The target is elongation factor Tu from Burkholderiales, possibly a single domain of it.

Target sequence: MNRSADAEVLLHLVATEMGGKNRPVKSGYRPVYAIREDYWTSTNHDFLDVVEFAPGQIGRAHVWFLSPEVYPKSLWVGREMSVAEGNRVVGKAVVVKVLNPLLVAEKN

Starting antibody Fv, numbered sequentially along each chain: VH: QVQLVESGGGLVQPGRSLRLSCAASGFTELVYFDHWVRQVPGKGLEWVSGIVNFFEFIVYADFVKGRFTIARDNAKNSLFLQMNSLRAEDTALYYCAKRPYGTVEEGTDRGVWGQGTTVTVSS VL: AIQMTQSPSSLSASVGDRVTITCRTSQTYRTKINWYQQKPGKAPKLLIYDTDDLQSGVPSRFSGSGYGTDFTLTISSLQPEDFATYFCQQEINGRLAFGQGTKVEIK

All structures here were computed, and every verdict on binding comes from a predicted interface rather than a measurement.

## Variant 1

Heavy Phe55→Trp/Tyr101→Lys/Gly102→Asn was predicted to be very harmful relative to the starting design, which remained the reference. In CDR-H2, Phe55 had covered target Leu10, His12, Ile58, Glu80, Lys92 and Val94, while Tyr101 in CDR-H3 lay against target Leu10 and Arg60. The variant could not be placed reliably, so crowding by tryptophan and repulsion between lysine and that arginine were only possibilities.

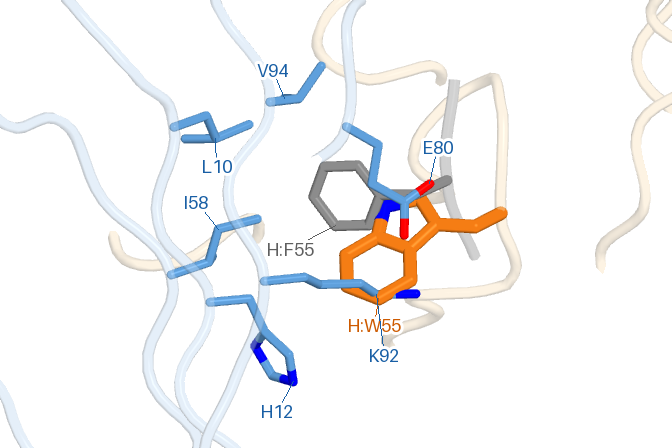
Heavy Phe55→Trp overlaid on the reference pose, with the old side chain gray, the new one orange, and target residues including Leu10, Ile58 and Val94 blue. In every panel, a dashed line is a polar contact in that particular model; the text counts only contacts that most of the models share.

## Variant 2

Heavy Gly102→Glu with light Arg30→Met was expected to reduce affinity sharply. Heavy Gly102 had only grazed target Val96, and light Arg30, in CDR-L1, had only brushed target Phe47 and Leu48. No dependable pose emerged, and such faint contacts did not explain so large a loss.

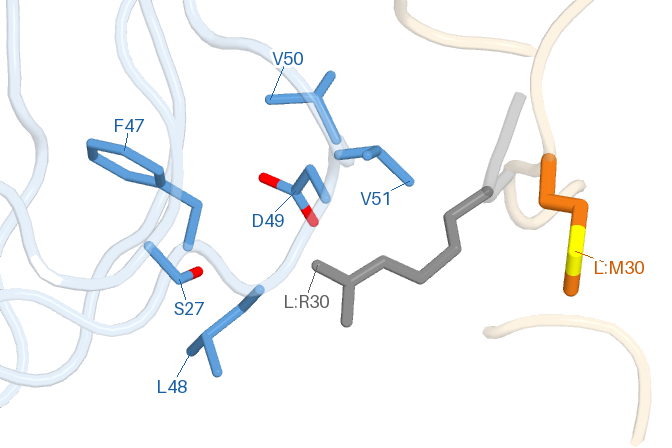
Light Arg30→Met overlaid on the reference pose near target Phe47, Leu48 and Asp49.

## Variant 3

With heavy Phe55→Asn/Gly102→Asn, the antibody was expected to be a much weaker binder. Its placement was uncertain. A small amide plausibly made a poor substitute for a ring covering target Leu10, Ile58 and Val94, though the added side chain at heavy 102 could also have been responsible.

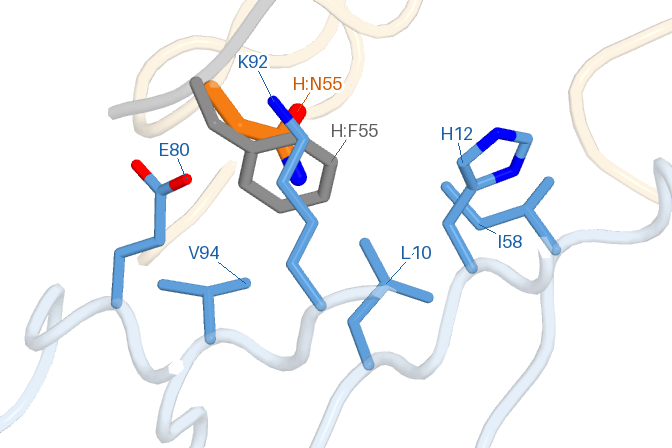
Heavy Phe55→Asn overlaid on the reference pose beside target Leu10, Ile58 and Val94.

## Variant 4

Heavy Glu29→Asn/Phe55→Asp/Gly102→Val was predicted to destabilize the complex greatly, and gave no trustworthy pose. Heavy Glu29, in CDR-H1, had no lasting contact to lose. Aspartate at heavy 55 would have brought a negative charge to a largely nonpolar patch beside target Glu80, and valine at heavy 102 may have restricted the loop.

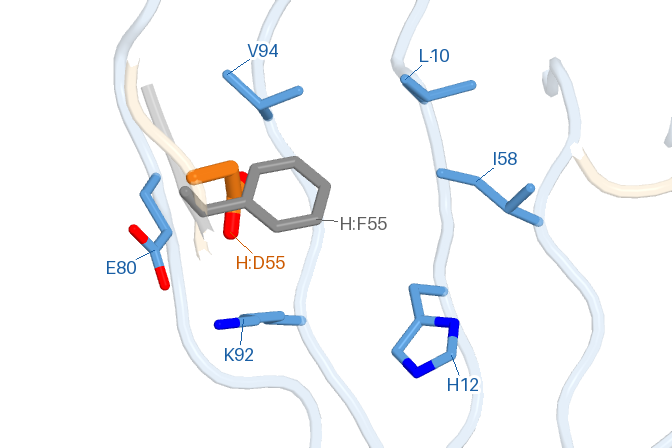
Heavy Phe55→Asp overlaid on the reference pose beside target Leu10, Glu80 and Val94.

## Variant 5

Heavy Phe54→Ser/Phe55→Leu with light Asn93→Leu was expected to enhance affinity, and became the reference. Heavy Ser54 gave up the ring's contact with target Gly78 and sat loosely near Glu80 and Val94. Heavy Leu55 kept target Leu10, Ile58, Lys92 and Val94, so an aromatic ring appeared unnecessary there.

In CDR-L3, light Leu93 lost the hydrogen bond to target Gln57 but still touched it and also reached Val50. Heavy Thr103 gained contact with target Lys97. The added nonpolar contact may have helped, but no mutation was tested alone.

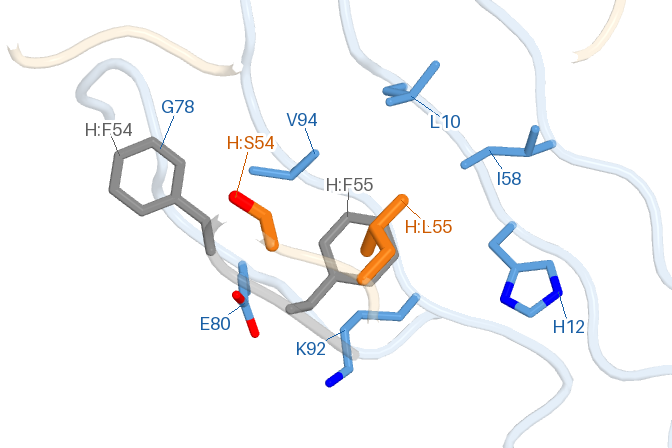
Heavy Phe54→Ser/Phe55→Leu with target Leu10, Ile58, Gly78, Glu80 and Val94.

## Variant 6

Heavy Tyr101→Met with light Leu93→Gln was predicted to be very helpful, and both mutations were carried forward. Light Gln93 kept target Val50 and traded Gln57 for Ile58, hydrogen bonding to its backbone. Heavy Met101 retained target Arg60 and Val96 but released Leu10. Heavy Phe33 now met target Leu10 and Ile58, while heavy Val52 lost Ile58. Either the new bond or this repacking could have produced the gain.

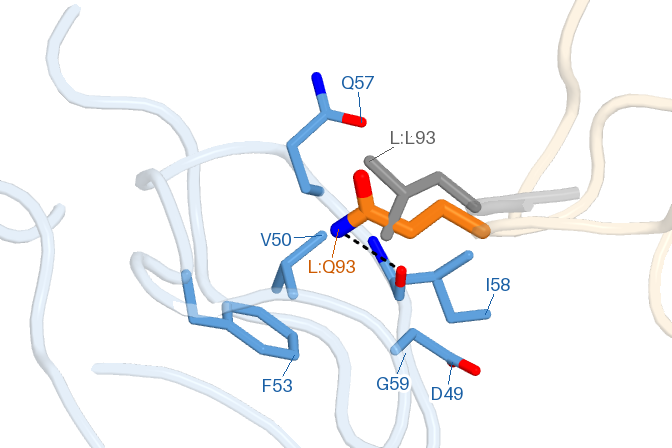
Light Leu93→Gln with target Val50, Gln57 and Ile58.

## Variant 7

A much weaker binder was expected from heavy Leu55→Ile/Met101→Tyr with light Gln27→Asn/Gln93→Val. Heavy Ile55 kept only target Val94, losing Leu10, Glu80 and Lys92, perhaps because it branches closer to the backbone. The shorter light Asn27 lost the hydrogen bond to the target Asp49 backbone, and light Val93 lost the one to Ile58. Heavy Tyr101 regained target Leu10, but heavy Phe33 let go of it.

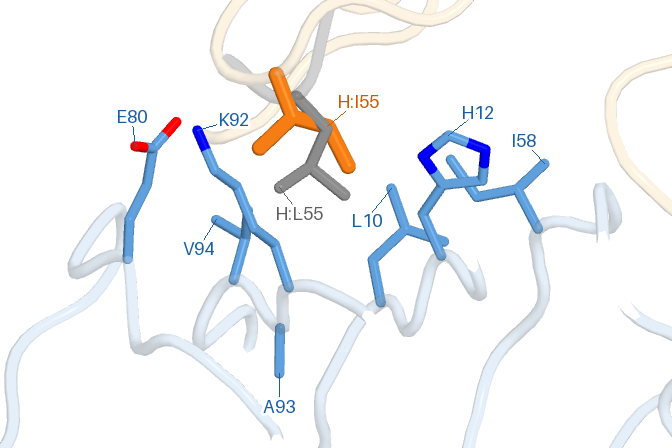
Heavy Leu55→Ile with target Leu10, Glu80, Lys92 and Val94.

## Variant 8

Heavy Leu30→Arg with light Tyr29→Asn was expected to reduce affinity substantially. Heavy 30 only skimmed target Val77 before and after, making the light mutation the likelier cause. Light Tyr29 had hydrogen bonded to the target Phe47 backbone and rested against Asp49, Val50 and Val51, whereas asparagine hardly reached Asp49. The hydrogen bond from light Gln27 disappeared too, as did heavy Phe33's contacts with target Leu10 and Ile58.

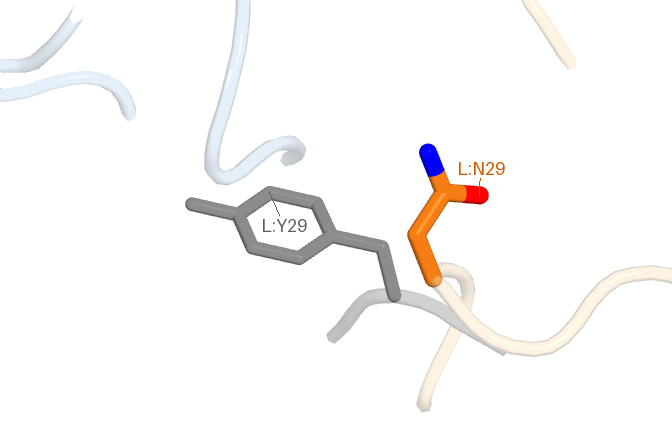
Light Tyr29→Asn with the reference binder overlaid on the new pose, and no target residue near enough to draw.

## Variant 9

Heavy Glu29→Leu with light Tyr29→Phe/Arg30→Lys was predicted to be harmful. Light Phe29 preserved the ring's contacts but, lacking a hydroxyl, lost the bond to the target Phe47 backbone. Light Lys30 kept its own bond to that backbone and its contact with target Leu48, yet lost the salt bridge arginine had made with Asp46. Heavy 29 stayed out of contact, while heavy Phe33 and Met101 lost packing. The hydroxyl and guanidinium thus seemed to matter, though their effects were not separated.

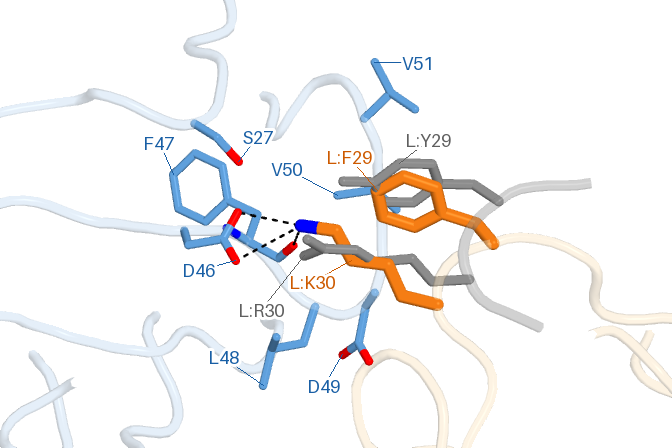
Light Tyr29→Phe/Arg30→Lys with target Asp46, Phe47, Leu48 and Val50.

## Variant 10

Heavy Val52→Leu/Gly102→Ser/Thr103→Ser with light Gln93→Leu was predicted to stabilize the complex, and this set became the reference. Heavy Leu52 stayed on target Leu10, heavy Ser102 settled against Val96, and heavy Ser103 loosened from Lys97. Light Leu93 returned to target Val50 and Gln57, showing that the Ile58 backbone bond was dispensable in this combination.

Elsewhere, heavy Ser54 hydrogen bonded to target Glu80 and met Val94, and heavy Leu30 closed on Val77. These gains apparently outweighed contacts lost by heavy Phe33 and Met101, although no single mutation could be credited.

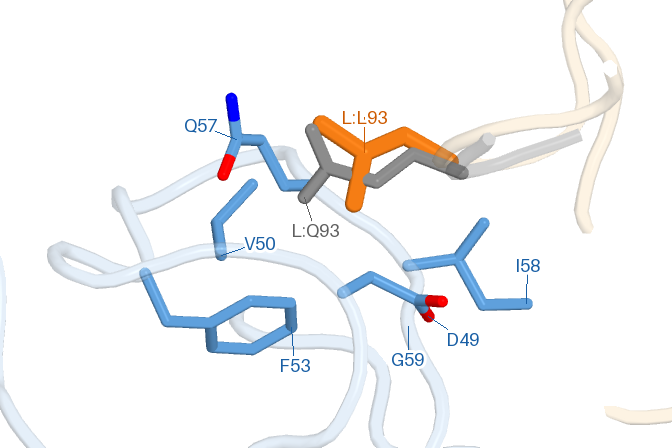
Light Gln93→Leu with target Val50, Gln57 and Ile58.

## Variant 11

For heavy Leu55→Gln with light Gln27→Asn, the prediction was a strongly destabilized complex. Heavy Leu55 had nestled against target Glu80, Lys92, Ala93 and Val94, its backbone hydrogen bonding to Glu80. The polar glutamine kept only Val94, and neighboring heavy Ser54 lost its hold on Glu80 and Val94. Light Asn27 again missed the target Asp49 backbone, probably because it was one carbon too short.

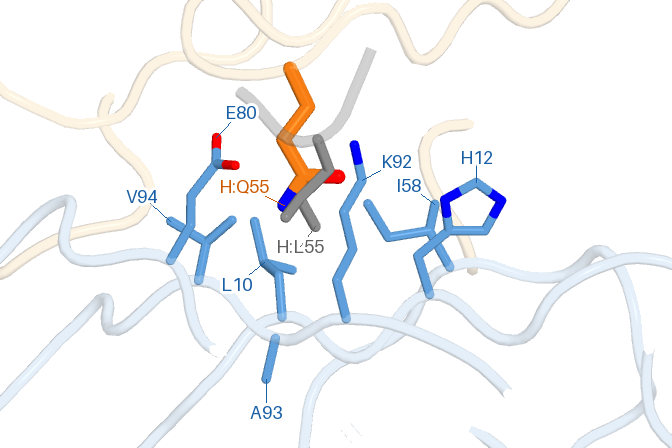
Heavy Leu55→Gln with target Glu80, Lys92, Ala93 and Val94.

## Variant 12

Heavy Leu55→Met/Phe57→Tyr with light Tyr29→Glu/Arg30→Gln was expected to give a far weaker binder. No credible pose was found. The heavy mutations were conservative, though Phe57 had lain against target His12 and Ile58. The light pair removed a ring and a positive charge and added an acid near target Asp46 and Asp49, making it the more plausible cause.

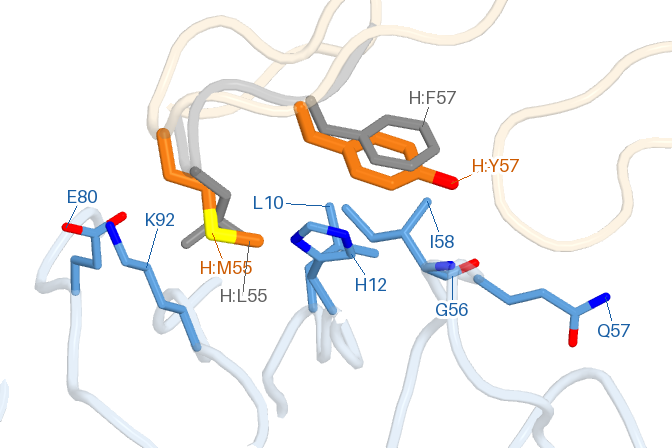
Heavy Leu55→Met/Phe57→Tyr with target His12, Ile58, Glu80 and Lys92.

## Variant 13

Heavy Phe33→Trp/Ser54→His with light Arg30→Pro/Gly94→Asp was predicted to do considerable harm. The antibody adopted a different pose: heavy Trp33 moved from target Ile58 to Leu66, which light Asp94 also grazed, and heavy His54 left Glu80 for a faint contact with Trp40. Light Pro30 lay against target Ser27, Asp46 and Trp64 without a salt bridge. Extra bulk and the lost charge may together have disfavored the earlier site.

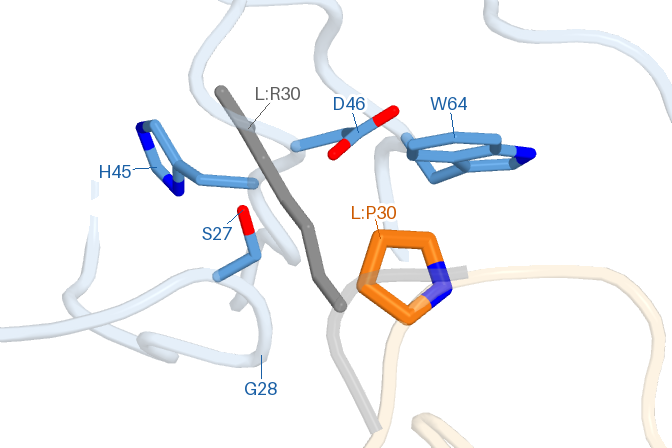
Light Arg30→Pro with the reference binder overlaid on the new pose, near target Ser27, Asp46 and Trp64.

## Variant 14

Affinity was expected to fall steeply with heavy Leu30→Met/Leu52→Ile/Glu56→Asp and light Leu93→Ser. Light Ser93 seemed too small to cover target Val50 and Gln57, and adjacent light Ile92 lost Asp49. Heavy Met30 left target Val77, and the bond from heavy Ser54 to Glu80 broke. Heavy Ile52 added target Ile58, heavy Asp56 brushed Lys92, and heavy Ser103 made a backbone bond with Val96, but these evidently did not compensate.

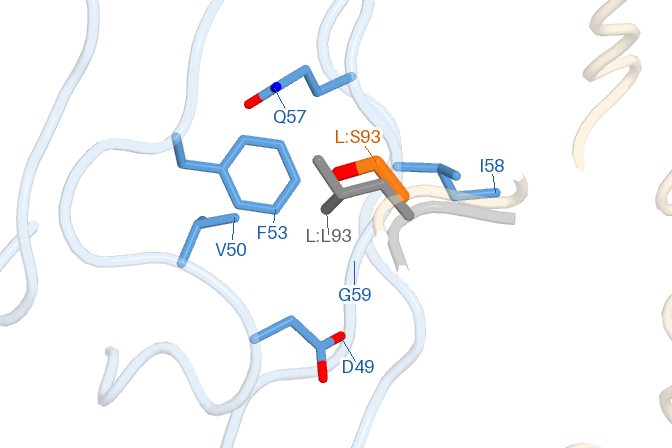
Light Leu93→Ser with target Val50, Gln57 and Ile58.

## Variant 15

Heavy Val31→Thr/Phe33→Arg was predicted to destabilize the complex severely. These CDR-H1 residues had supplied nonpolar contacts, Val31 with target Val94 and Val96, and Phe33 with Ile58. In a shifted pose, Thr31 met target Gly78 instead and Arg33 found no steady partner. Polar groups probably suited this hydrophobic surface poorly.

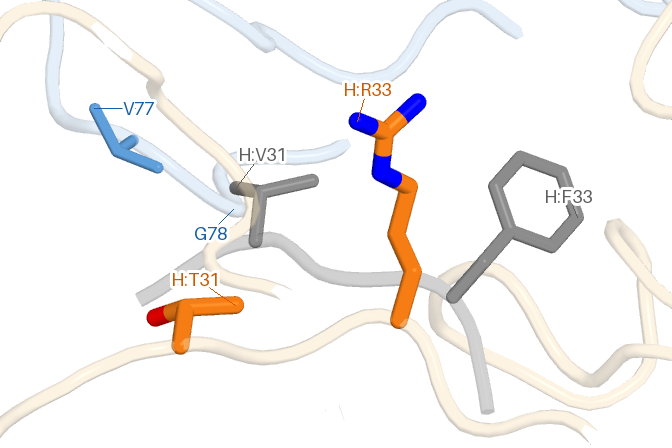
Heavy Val31→Thr/Phe33→Arg with the reference binder overlaid on the new pose, near target Val77 and Gly78.

## Variant 16

Heavy Ser102→Ala with light Tyr29→Ala/Arg30→Phe was expected to reduce affinity greatly. Heavy Ala102 still touched target Val96, which pointed toward the light chain. Light Ala29 lost all of tyrosine's contacts, and light Phe30 only skimmed target Asp49 and Val51, so the Asp46 salt bridge and both bonds to the Phe47 backbone vanished. Light Lys32 also came near the like-charged target Arg60, and several heavy contacts slipped, although heavy Ser103 gained bonds to target Glu8.

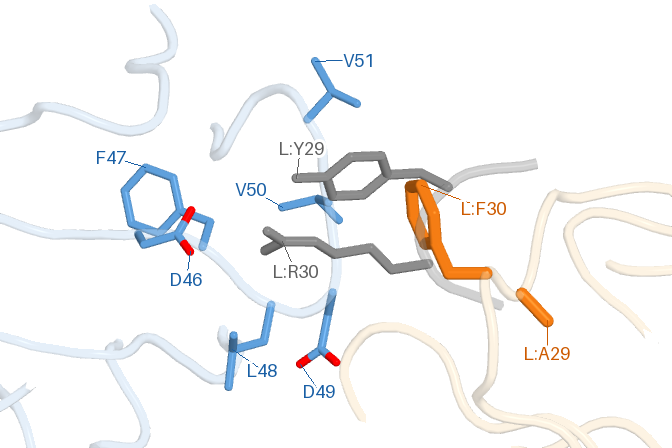
Light Tyr29→Ala/Arg30→Phe with target Asp46, Phe47, Asp49 and Val51.

## The final design

Variant 10 was the best overall, with a confidently modelled interface and much stronger predicted binding than the start. It carried heavy Val52→Leu/Phe54→Ser/Phe55→Leu/Tyr101→Met/Gly102→Ser/Thr103→Ser and light Asn93→Leu.

Final sequences: VH: QVQLVESGGGLVQPGRSLRLSCAASGFTELVYFDHWVRQVPGKGLEWVSGILNSLEFIVYADFVKGRFTIARDNAKNSLFLQMNSLRAEDTALYYCAKRPMSSVEEGTDRGVWGQGTTVTVSS VL: AIQMTQSPSSLSASVGDRVTITCRTSQTYRTKINWYQQKPGKAPKLLIYDTDDLQSGVPSRFSGSGYGTDFTLTISSLQPEDFATYFCQQEILGRLAFGQGTKVEIK

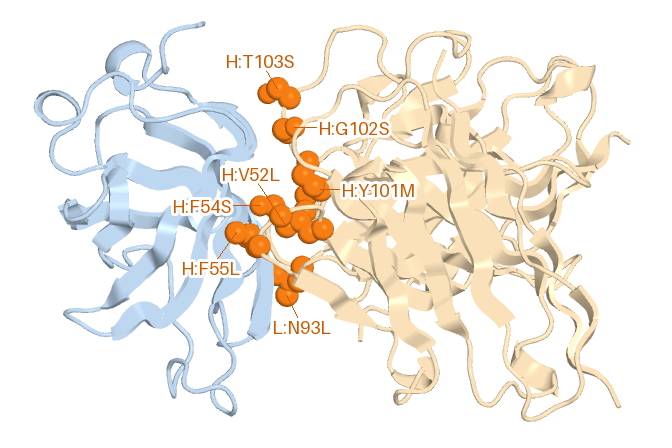
The final complex, with the target pale blue, the binder pale orange, and side chains that differ from the start as orange spheres.

## What the predictions favored

On the target's strands, the predictions favored nonpolar side chains: heavy Val31 against Val94 and Val96, heavy Phe33 and Phe57 against Ile58, heavy Leu52 and Met101 against Leu10, and heavy Leu55 against Lys92 through Val94. Small residues suited the spaces alongside, with heavy Ser54 bonding to target Glu80 and heavy Ser102 touching Val96.

Along target Asp46 to Val51, they favored long side chains able to donate hydrogen bonds. Light Gln27 reached the Asp49 backbone, light Tyr29 combined ring packing with a bond to the Phe47 backbone, and light Arg30 paired with Asp46. Light 93 did well with leucine or glutamine, both long enough to cover target Val50.

The changes to avoid were shortening light 27 or 93, replacing light Tyr29 or Arg30, making heavy 31 or 33 polar, moving away from leucine at heavy 55, and going larger than serine at heavy 102. Since every variant combined mutations, these preferences were inferred from groups of changes.